# Reshaping a nanobody against a staphylococcal sigma factor

The target is a Staphylococcus protein of the sigma-70 family, whose members direct RNA polymerase to promoters. The site is mostly helical, mixing greasy side chains with polar and charged ones. All structures and binding effects here are computed, and only experiments could confirm them.

The target sequence, possibly a single domain: MRYDKATVKEFILNYHKTINSSDAYNEDIDIDDFFNVNDQAETHDIDNNIEESIFYNELEAVVERVATEKEHNLFLLLCNGVSFEKAGSIFGVKEARAKQMLNKLLDKLELV

The binder, a 112-residue nanobody, starts as: EVQLVESGGGLVQAGGSLRLSCVASGITIENSILAWYRQPPGNERDWVATILRRLKLDADSVKGRFTVSRDNAKNTLYLQMNSLEPEDTATYYCWDPNNKIWGQGTLVTVSS

Structure prediction before any mutation:
């Protein structure tokens, strides 16, 4: 099954750990940087994240197609490390409702 | 202590533009999740936009017209509002879900 619920859930809730490094900054580039825009030394974390970034891009494209707006926004927030309680408060729903929203999205993804 | 102070509200004609500011103190806005809400007269607060690092989300009702952004040097969150409609009339609030702090709000009135 391409999008097993347990596997996708674990990915969504842990993806933020792969993006907490140098991706936090906006894309404005300091031209005074001695190295090009990518002055990041190729860190071990970046090398380990290539497969996860590819999977994320594929999954996000599917989510954008099948999810409601709130489900898509919840997906993005969770992938960026926002807790269910905080994501819920942003949309005016309780933590339990936010968890139910993710379960509904996972059901949709499993049917893809 | 965390404080959020909105400014930039006022009277504007339909089709016009306005930029709201939310100056933060007690937190570093660069790594914070922050949101804009609005409360139309006689109604509940509705979510408008959220920013977390490079992630920017907005409600369908304002998509394509409003843009959330930040200036890390000034520790300030912005909401650029274009193509304003009378339905955008509301008090606009800055919200910090981590500290559960609202700003005092800034009134935007859009005349037809």
């Amino acid at each position: 099954m391409r999008y097993d619920k347990a596997t996708v859930k674990e990915f969504i809730l842990n993806y933020h750990k792969t993006i907490n490094s140098s991706d936090a900054y906006n894309e404005d580039i300091d031209i005074d940087d001695f190295f090009n825009v990518n002055d990041q030394a190729e860190t071990h974390d970046i090398d380990n994240n290539i497969e996860e970034s590819i999977f994320y891009n594929e999954l996000e494209a599917v989510v954008e197609r099948v999810a409601t707006e709130k489900e898509h926004n919840l997906f993005l927030l969770l992938c960026n490390g926002v807790s269910f309680e905080k994501a819920g408060s942003i949309f005016g729903v309780k933590e339990a409702r936010a968890k139910q929203m993710l379960n509904k999205l996972l059901d949709k993804l499993e049917l893809v | 202590e965390v404080q959020l102070v909105e400014s930039g509200g006022g009277l504007v004609q339909a089709g016009g533009s306005l930029r709201l500011s939310c100056v933060a103190s007690g937190i570093t806005i660069e790594n914070s999740i922050l949101a804009w809400y609005r409360q139309p007269p006689g109604n509940e607060r509705d979510w408008v936009a959220t920013i977390l690092r490079r992630l920017k989300l907005d409600a369908d009702s304002v998509k394509g017209r409003f843009t959330v952004s930040r200036d890390n040097a000034k520790n300030t969150l912005y909401l650029q509002m274009n193509s304003l409609e009378p339905e955008d009339t509301a008090t606009y609030y800055c919200w910090d879900p981590n500290n559960k702090i609202w700003g005092q709000g800034t009134l935007v009135t859009v005349s037809s």

Numbering runs sequentially along each chain, not by an antibody scheme. The target's site includes hydrophobic Leu76, Leu77, Val82, Ile90 and Phe91, alongside Asn20, Glu69, Asn73, Asn80, Lys86 and Ser89. Every mutation is in the binder, and each variant is compared with the template, the best design so far.

1. What does Leu57Tyr do in CDR2? The binder's Leu57 rests against the target's Asn73, Leu76 and Leu77. The variant is inferior by the score, and its placement on the target is uncertain. A long, rigid ring may fit poorly where leucine sits.

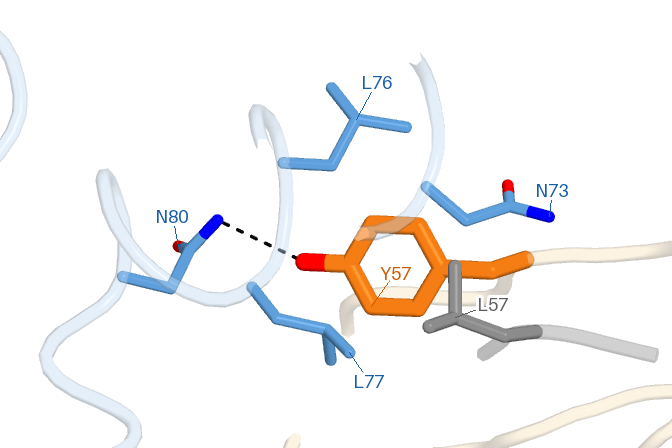
Leu57Tyr beside target Asn73, Leu76, Leu77 and Asn80, with the old side chain gray, the new one orange and target residues blue. In every panel, a dashed line is a polar contact in that particular model; only those that persist from model to model count as bonds in the text.

2. How does Thr50Trp fare? Thr50, also in CDR2, only grazes the target's Ile90. By the score, this variant is inferior. No reliable pose emerges, so we can only guess that tryptophan is too bulky for these surroundings.

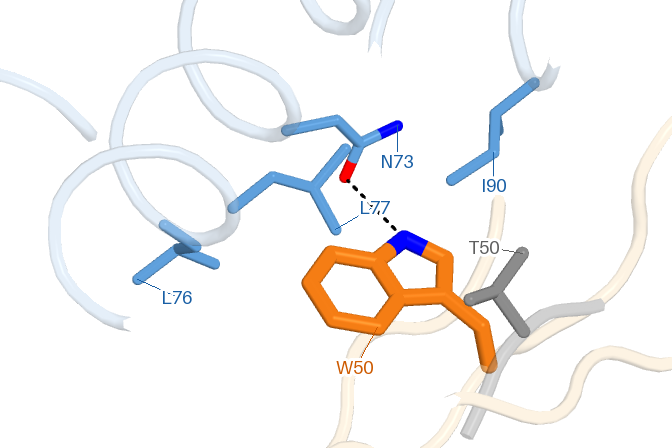
Thr50Trp with target Asn73, Leu76, Leu77 and Ile90.

3. What happens when Leu55Phe, Asp58Asn and Asn98Lys come together? In CDR2, Leu55 lies against the target's Leu76, Leu77 and Asn80, and Asp58 brushes Glu69. In CDR3, Asn98 hydrogen-bonds to the target's Lys86. The combination is inferior by the score and has no dependable placement. A lysine facing Lys86 could be repelled, but the three effects cannot be separated.

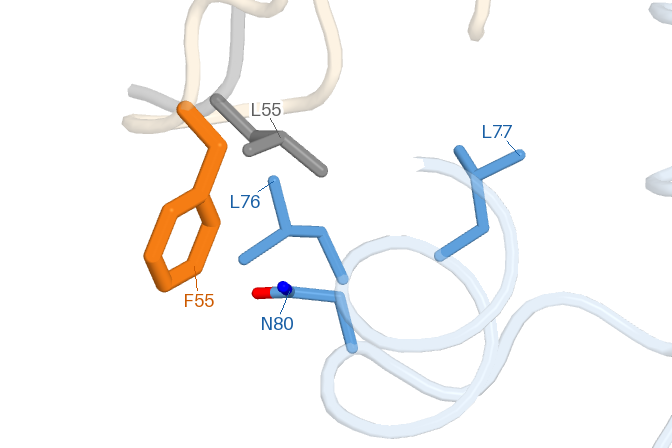
Leu55Phe with target Leu76, Leu77 and Asn80.

4. What about Leu52His, Arg53Trp and Leu55Met, all in CDR2? Leu52 skims the target's Asn80 and Val82, Arg53 leans on Ala24, and Leu55 covers Leu76, Leu77 and Asn80. The result is inferior by the score. With the pose in doubt, the contacts cannot tell us which mutation is responsible.

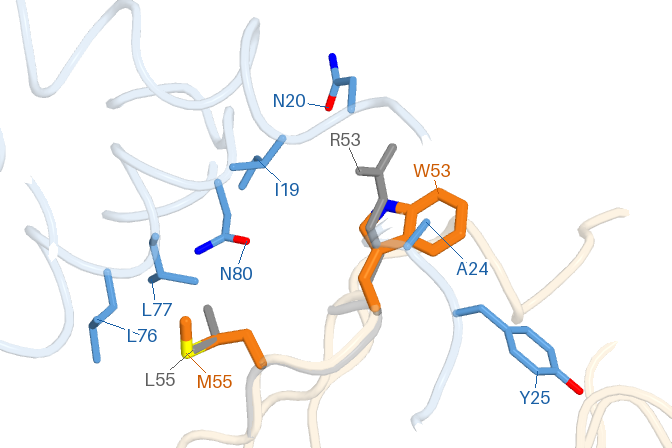
Leu55Met and Arg53Trp, laid onto the earlier design's pose, near target Ala24, Tyr25, Leu76, Leu77 and Asn80.

5. Does Ala35Val make a difference? Ala35, in CDR1, has no lasting contact with the target. This variant is superior by the score and becomes the template. Val35 reaches the target's Ile90, and the binder's Trp95 now settles against Ser89 and Ile90. Valine's extra methyl groups probably fill a small gap beside that hydrophobic side chain.

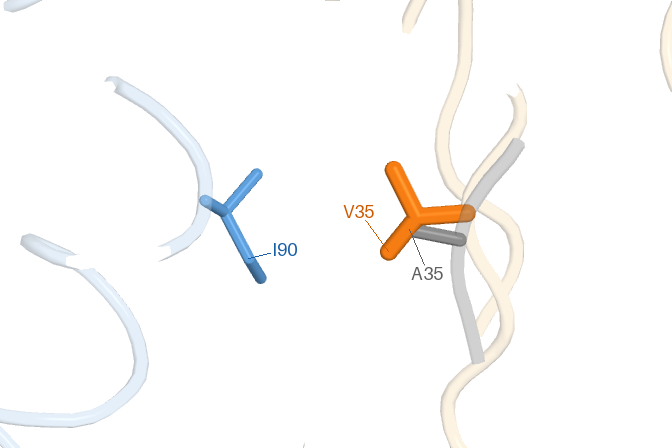
Ala35Val with target Ile90.

6. Where does Leu57Val lead? In the new template, Leu57 still contacts the target's Asn73, Leu76 and Leu77. The variant proves far inferior by the score, with no trustworthy pose. Valine is hydrophobic too, but shorter, and may leave this patch uncovered when no neighbor makes up the difference.

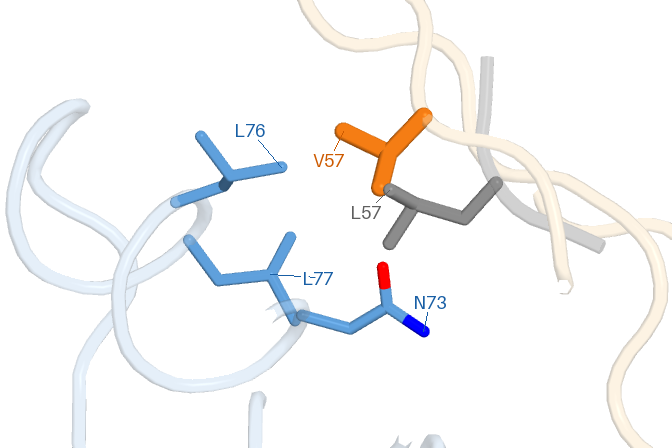
Leu57Val with target Asn73, Leu76 and Leu77.

7. How do Leu55Ile, Leu57Val and Asp58Val behave as a set? The two leucines share the target's Leu76 and Leu77, while Asp58 lightly touches Glu69. By the score, the set is far inferior, and it cannot be placed with confidence. Leu57Val alone causes a large drop, so it may be explanation enough.

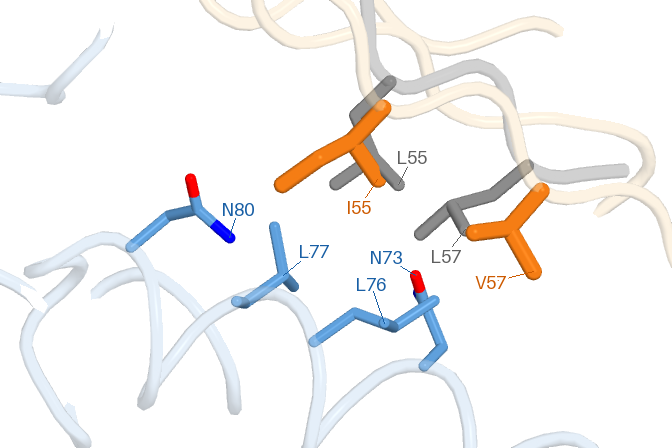
Leu55Ile and Leu57Val with target Asn73, Leu76, Leu77 and Asn80.

8. What does Leu55Phe do by itself? The original leucine nestles against the target's Leu76, Leu77 and Asn80. The variant is far inferior by the score, and its pose is unresolved. Since both side chains are hydrophobic, the likely issue is shape: a flat ring may not fit where a branched chain does.

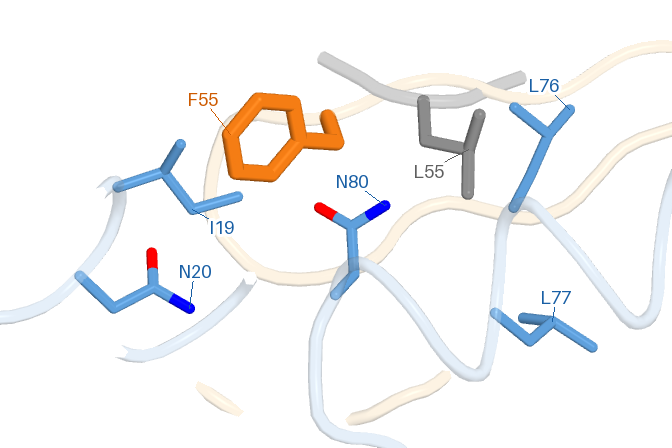
Leu55Phe with target Ile19, Asn20, Leu76, Leu77 and Asn80.

9. What comes of Leu55Ile, Asp58Ser and Trp95Phe? Leu55 touches the target's Leu76, Leu77 and Asn80, Asp58 grazes Glu69, and Trp95 in CDR3 lies on Ser89 and Ile90. This trio is inferior by the score. Ile55 keeps only Asn80, Ser58 still grazes Glu69, and Phe95 merely brushes Ser89. Thinner hydrophobic packing in two places plausibly explains the decline, though neither change is isolated.

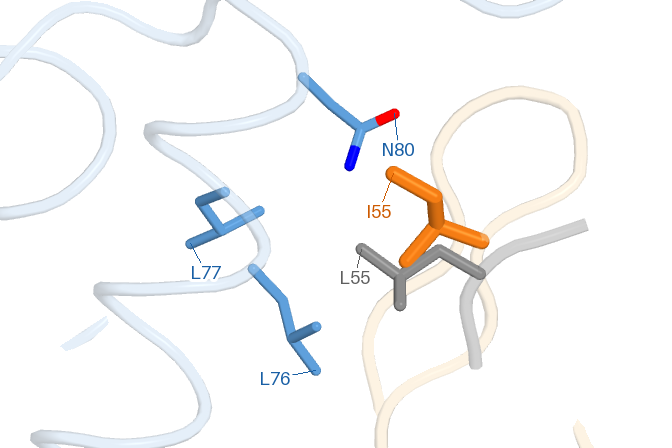
Leu55Ile with target Leu76, Leu77 and Asn80.

10. What is the effect of Arg53Lys? In this template, Arg53 makes just a glancing contact with the target's Asn20. The two designs are about level by the score, so the template stays. Lys53 keeps both the positive charge and the faint contact, which probably accounts for the tie.

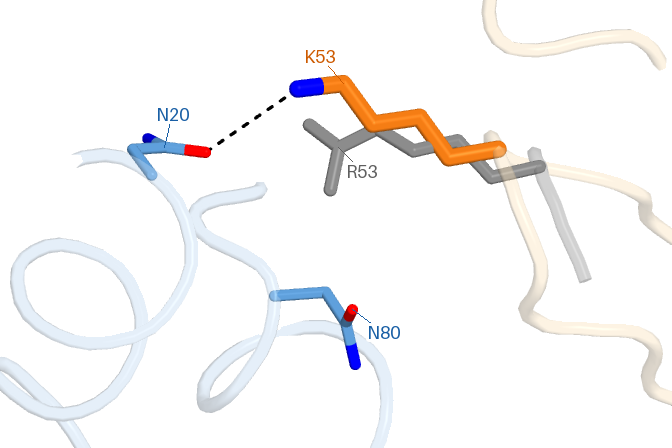
Arg53Lys with target Asn20 and Asn80.

11. How do Leu57Ala, Ala59Val and Pro97Lys turn out? Leu57 sits on the target's Asn73, Leu76 and Leu77, Ala59 skims Glu69, and Pro97 in CDR3 presses against Lys86. The variant is far inferior by the score, without a credible pose. Alanine gives up most of leucine's surface and Lys97 could bring a like charge near Lys86, so either might contribute.

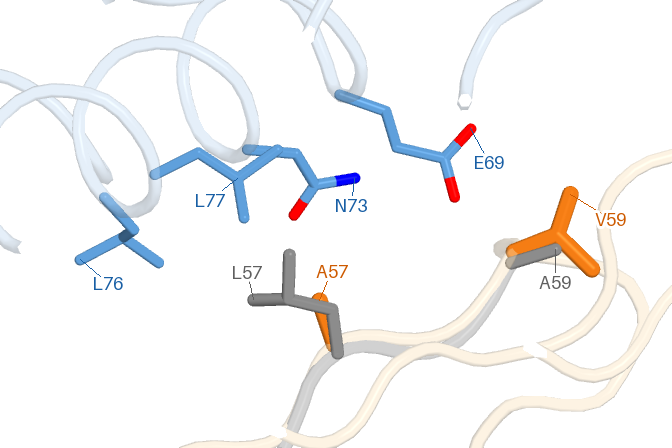
Leu57Ala and Ala59Val, laid onto the earlier design's pose, with target Glu69, Asn73, Leu76 and Leu77.

12. What if CDR2 takes Leu52Thr, Arg53Ser and Leu57Asp? Leu52 lightly meets the target's Asn80 and Val82, Arg53 grazes Asn20, and Leu57 covers Asn73, Leu76 and Leu77. The score rates this variant far inferior, and its position on the target is unclear. Burying a carboxylate against two leucines is usually costly, making Asp57 a reasonable but unproven suspect.

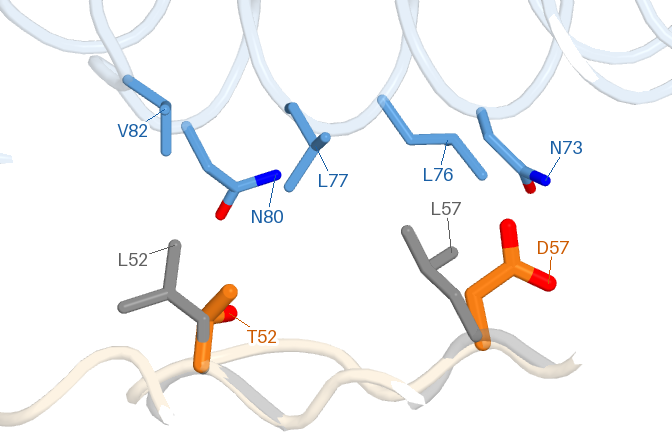
Leu57Asp and Leu52Thr, laid onto the earlier design's pose, with target Asn73, Leu76, Leu77, Asn80 and Val82.

13. How does the binder respond to Val35Phe, Leu52Phe and Leu55Ile? Val35 contacts the target's Ile90, Leu52 brushes Asn80 and Val82, and Leu55 rests on Leu76, Leu77 and Asn80. The outcome is far inferior by the score, and no pose is convincing. Phe35 may overfill the space that suits valine, although Leu55Ile, seen in other inferior variants, could also matter.

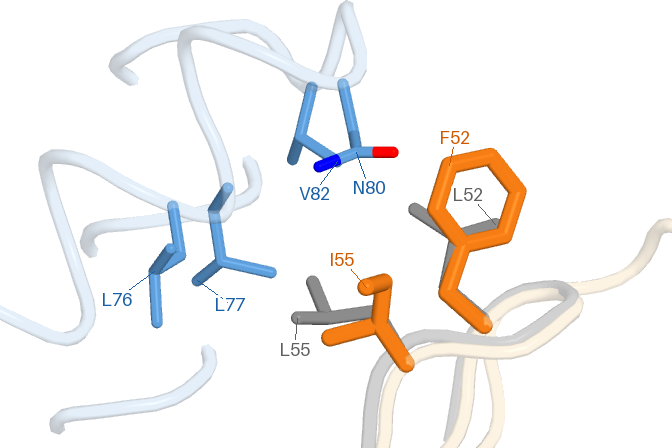
Leu55Ile and Leu52Phe, laid onto the earlier design's pose, with target Leu76, Leu77, Asn80 and Val82.

14. What does Leu52Tyr change? Leu52 only just reaches the target's Asn80 and Val82. The variant is roughly even with the template by the score and is not carried forward. Tyr52 contacts both residues more fully, but the binder's Pro97 loses its contact with Lys86. There seems to be room for a ring, with the gain perhaps offset by that loss.

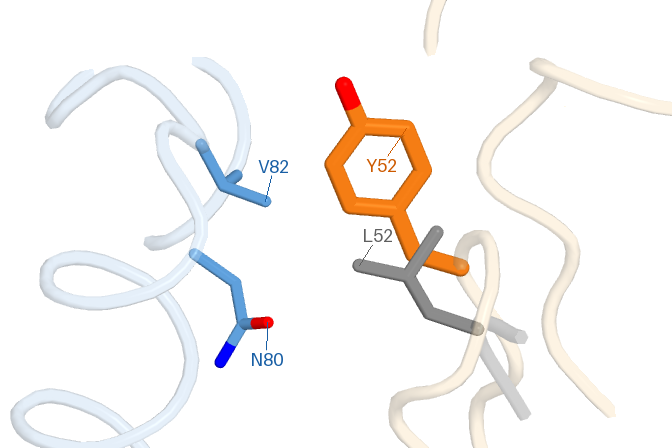
Leu52Tyr with target Asn80 and Val82.

15. What follows from Ile33Asp, Arg53Lys and Asn98Tyr? Ile33 in CDR1 leans on the target's Ile90, Arg53 skims Asn20, and Asn98 hydrogen-bonds to Lys86. Together they are far inferior by the score, leaving the pose uncertain. Arg53Lys alone makes little difference, which points toward the charge placed beside Ile90, the loss of Asn98, or both.

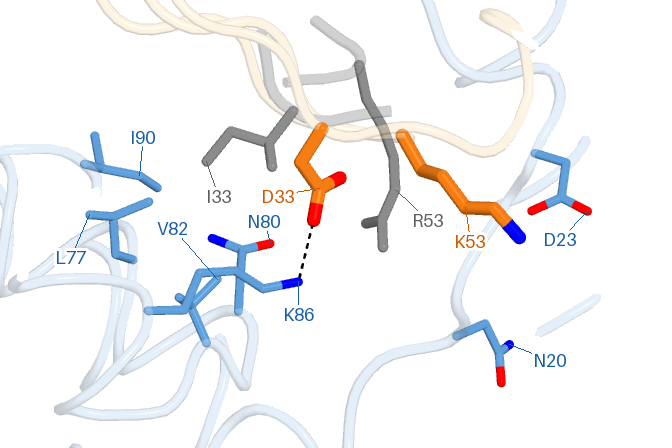
Ile33Asp and Arg53Lys with target Asn20, Asn80, Val82, Lys86 and Ile90.

16. And what of Ile33Leu, Leu52Phe and Pro97Asn? Ile33 touches the target's Ile90, Leu52 grazes Asn80 and Val82, and Pro97 lies against Lys86. This variant is superior by the score, and all three mutations enter the template. The pose shifts: Leu33 keeps Ile90, Phe52 rests on Val82, and Asn97 hydrogen-bonds to Ser89. Meanwhile the binder's Trp95 loses its packing with Ser89 and Ile90, and Asn98 loses its hydrogen bond to Lys86. The new contacts may outweigh those losses, but no single mutation can take the credit.

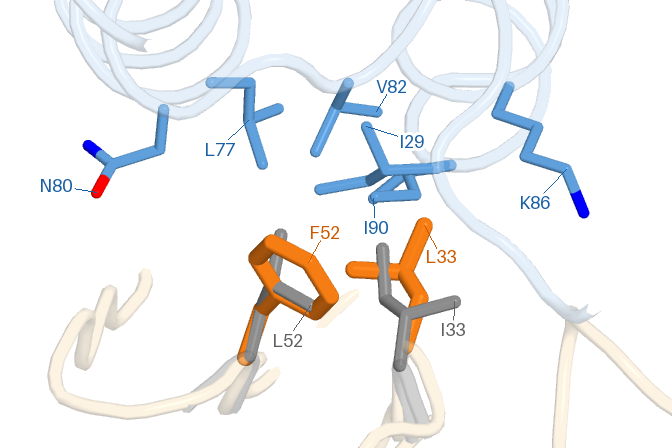
Ile33Leu and Leu52Phe, with the old binder laid onto the new pose, near target Asn80, Val82, Lys86 and Ile90.

17. What do Thr50Tyr, Arg54Lys and Leu57Pro do to CDR2? Thr50 brushes the target's Ile90, Arg54 has no persistent contact, and Leu57 lies on Asn73, Leu76 and Leu77. By the score the variant is superior, so it becomes the template. Tyr50 hydrogen-bonds to Asn73 and fits against Asn73, Leu77 and Ile90. Pro57 only skims Asn73 and Leu76, Lys54 grazes Asn26, and the binder's framework Trp47 gains contact with Glu69. Tyr50 appears to take over part of Leu57's job, which could explain why a smaller residue at 57 is tolerated here. That remains an inference, since none of the three is tested alone.

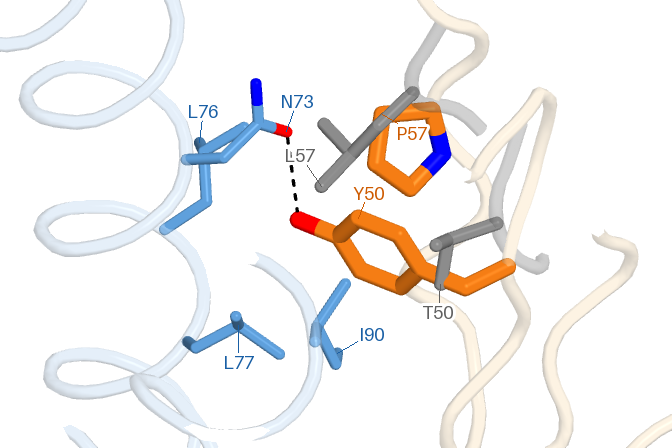
Thr50Tyr and Leu57Pro with target Asn73, Leu76, Leu77 and Ile90.

18. How do Arg53Leu, Ala59Tyr and Asn98Asp play out? Arg53 now hydrogen-bonds to the target's Asn20, Ala59 grazes Glu69, and Asn98 brushes Lys86. The variant is far inferior by the score, and the template stands. In a shifted pose, Tyr59 hydrogen-bonds to Asn73 and contacts Leu76, while Asp98 forms a salt bridge with Lys86. Leu53 makes no stable contact, and the binder's Asp60 loses both its packing and its like-charge encounter with Glu69. The lost Asn20 bond and the shift may be costly, but the contacts do not clearly explain so large a drop.

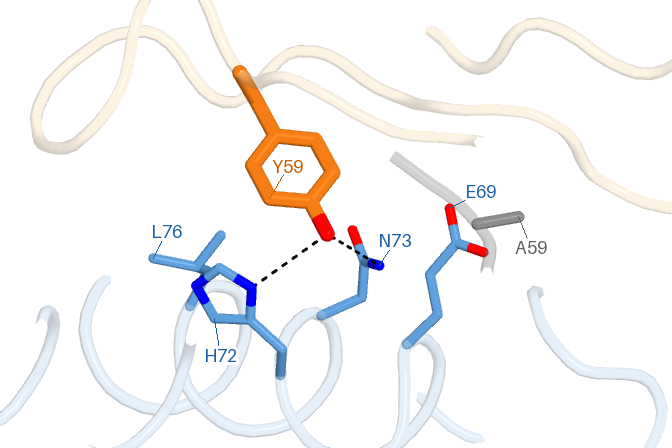
Ala59Tyr, with the old binder laid onto the new pose, near target Glu69, His72, Asn73 and Leu76.

The best design overall is variant 17, which carries Ile33Leu, Ala35Val, Thr50Tyr, Leu52Phe, Arg54Lys, Leu57Pro and Pro97Asn. It is far superior to the start by the score, and its interface is predicted with confidence.

Its sequence is: EVQLVESGGGLVQAGGSLRLSCVASGITIENSLLVWYRQPPGNERDWVAYIFRKLKPDADSVKGRFTVSRDNAKNTLYLQMNSLEPEDTATYYCWDNNNKIWGQGTLVTVSS

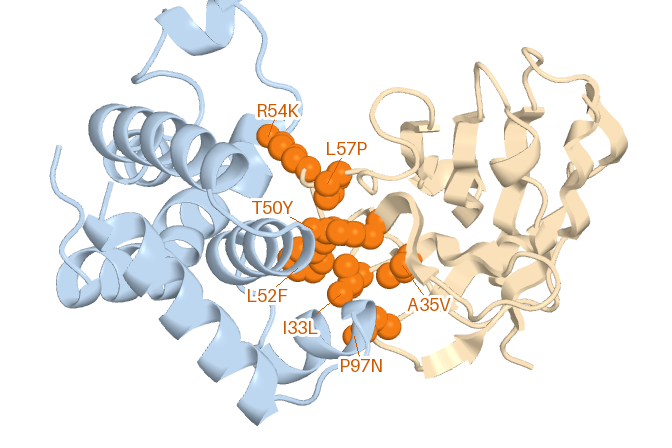
The final complex, with the target pale blue, the binder pale orange and side chains that differ from the start as orange spheres.

So what does this target want? The predictions favor close hydrophobic cover of its Ile90, supplied by the binder's Leu33, Val35, Trp47 and Tyr50, with framework Tyr37 hydrogen-bonding to Ile90's backbone. Trp47 also covers the target's Phe91. At the target's Leu76 and Leu77, they favor leucine at binder position 55, where every variant with a replacement is inferior. Position 57 does best as leucine, except when proline arrives alongside Tyr50 and Lys54. Position 52 accepts an aromatic ring over the target's Asn80 and Val82.

Around that core, the favored design makes hydrogen bonds from Tyr50 to the target's Asn73, Arg53 to Asn20, Asn97 to Ser89, and the backbone of Asp60 to Glu69.

The predictions argue against tryptophan at 50, phenylalanine at 55, and a lone swap to tyrosine or valine at 57. On weaker evidence from combined mutations, they also disfavor a large ring at 35, acids facing the hydrophobic patches, and lysines beside the target's Lys86.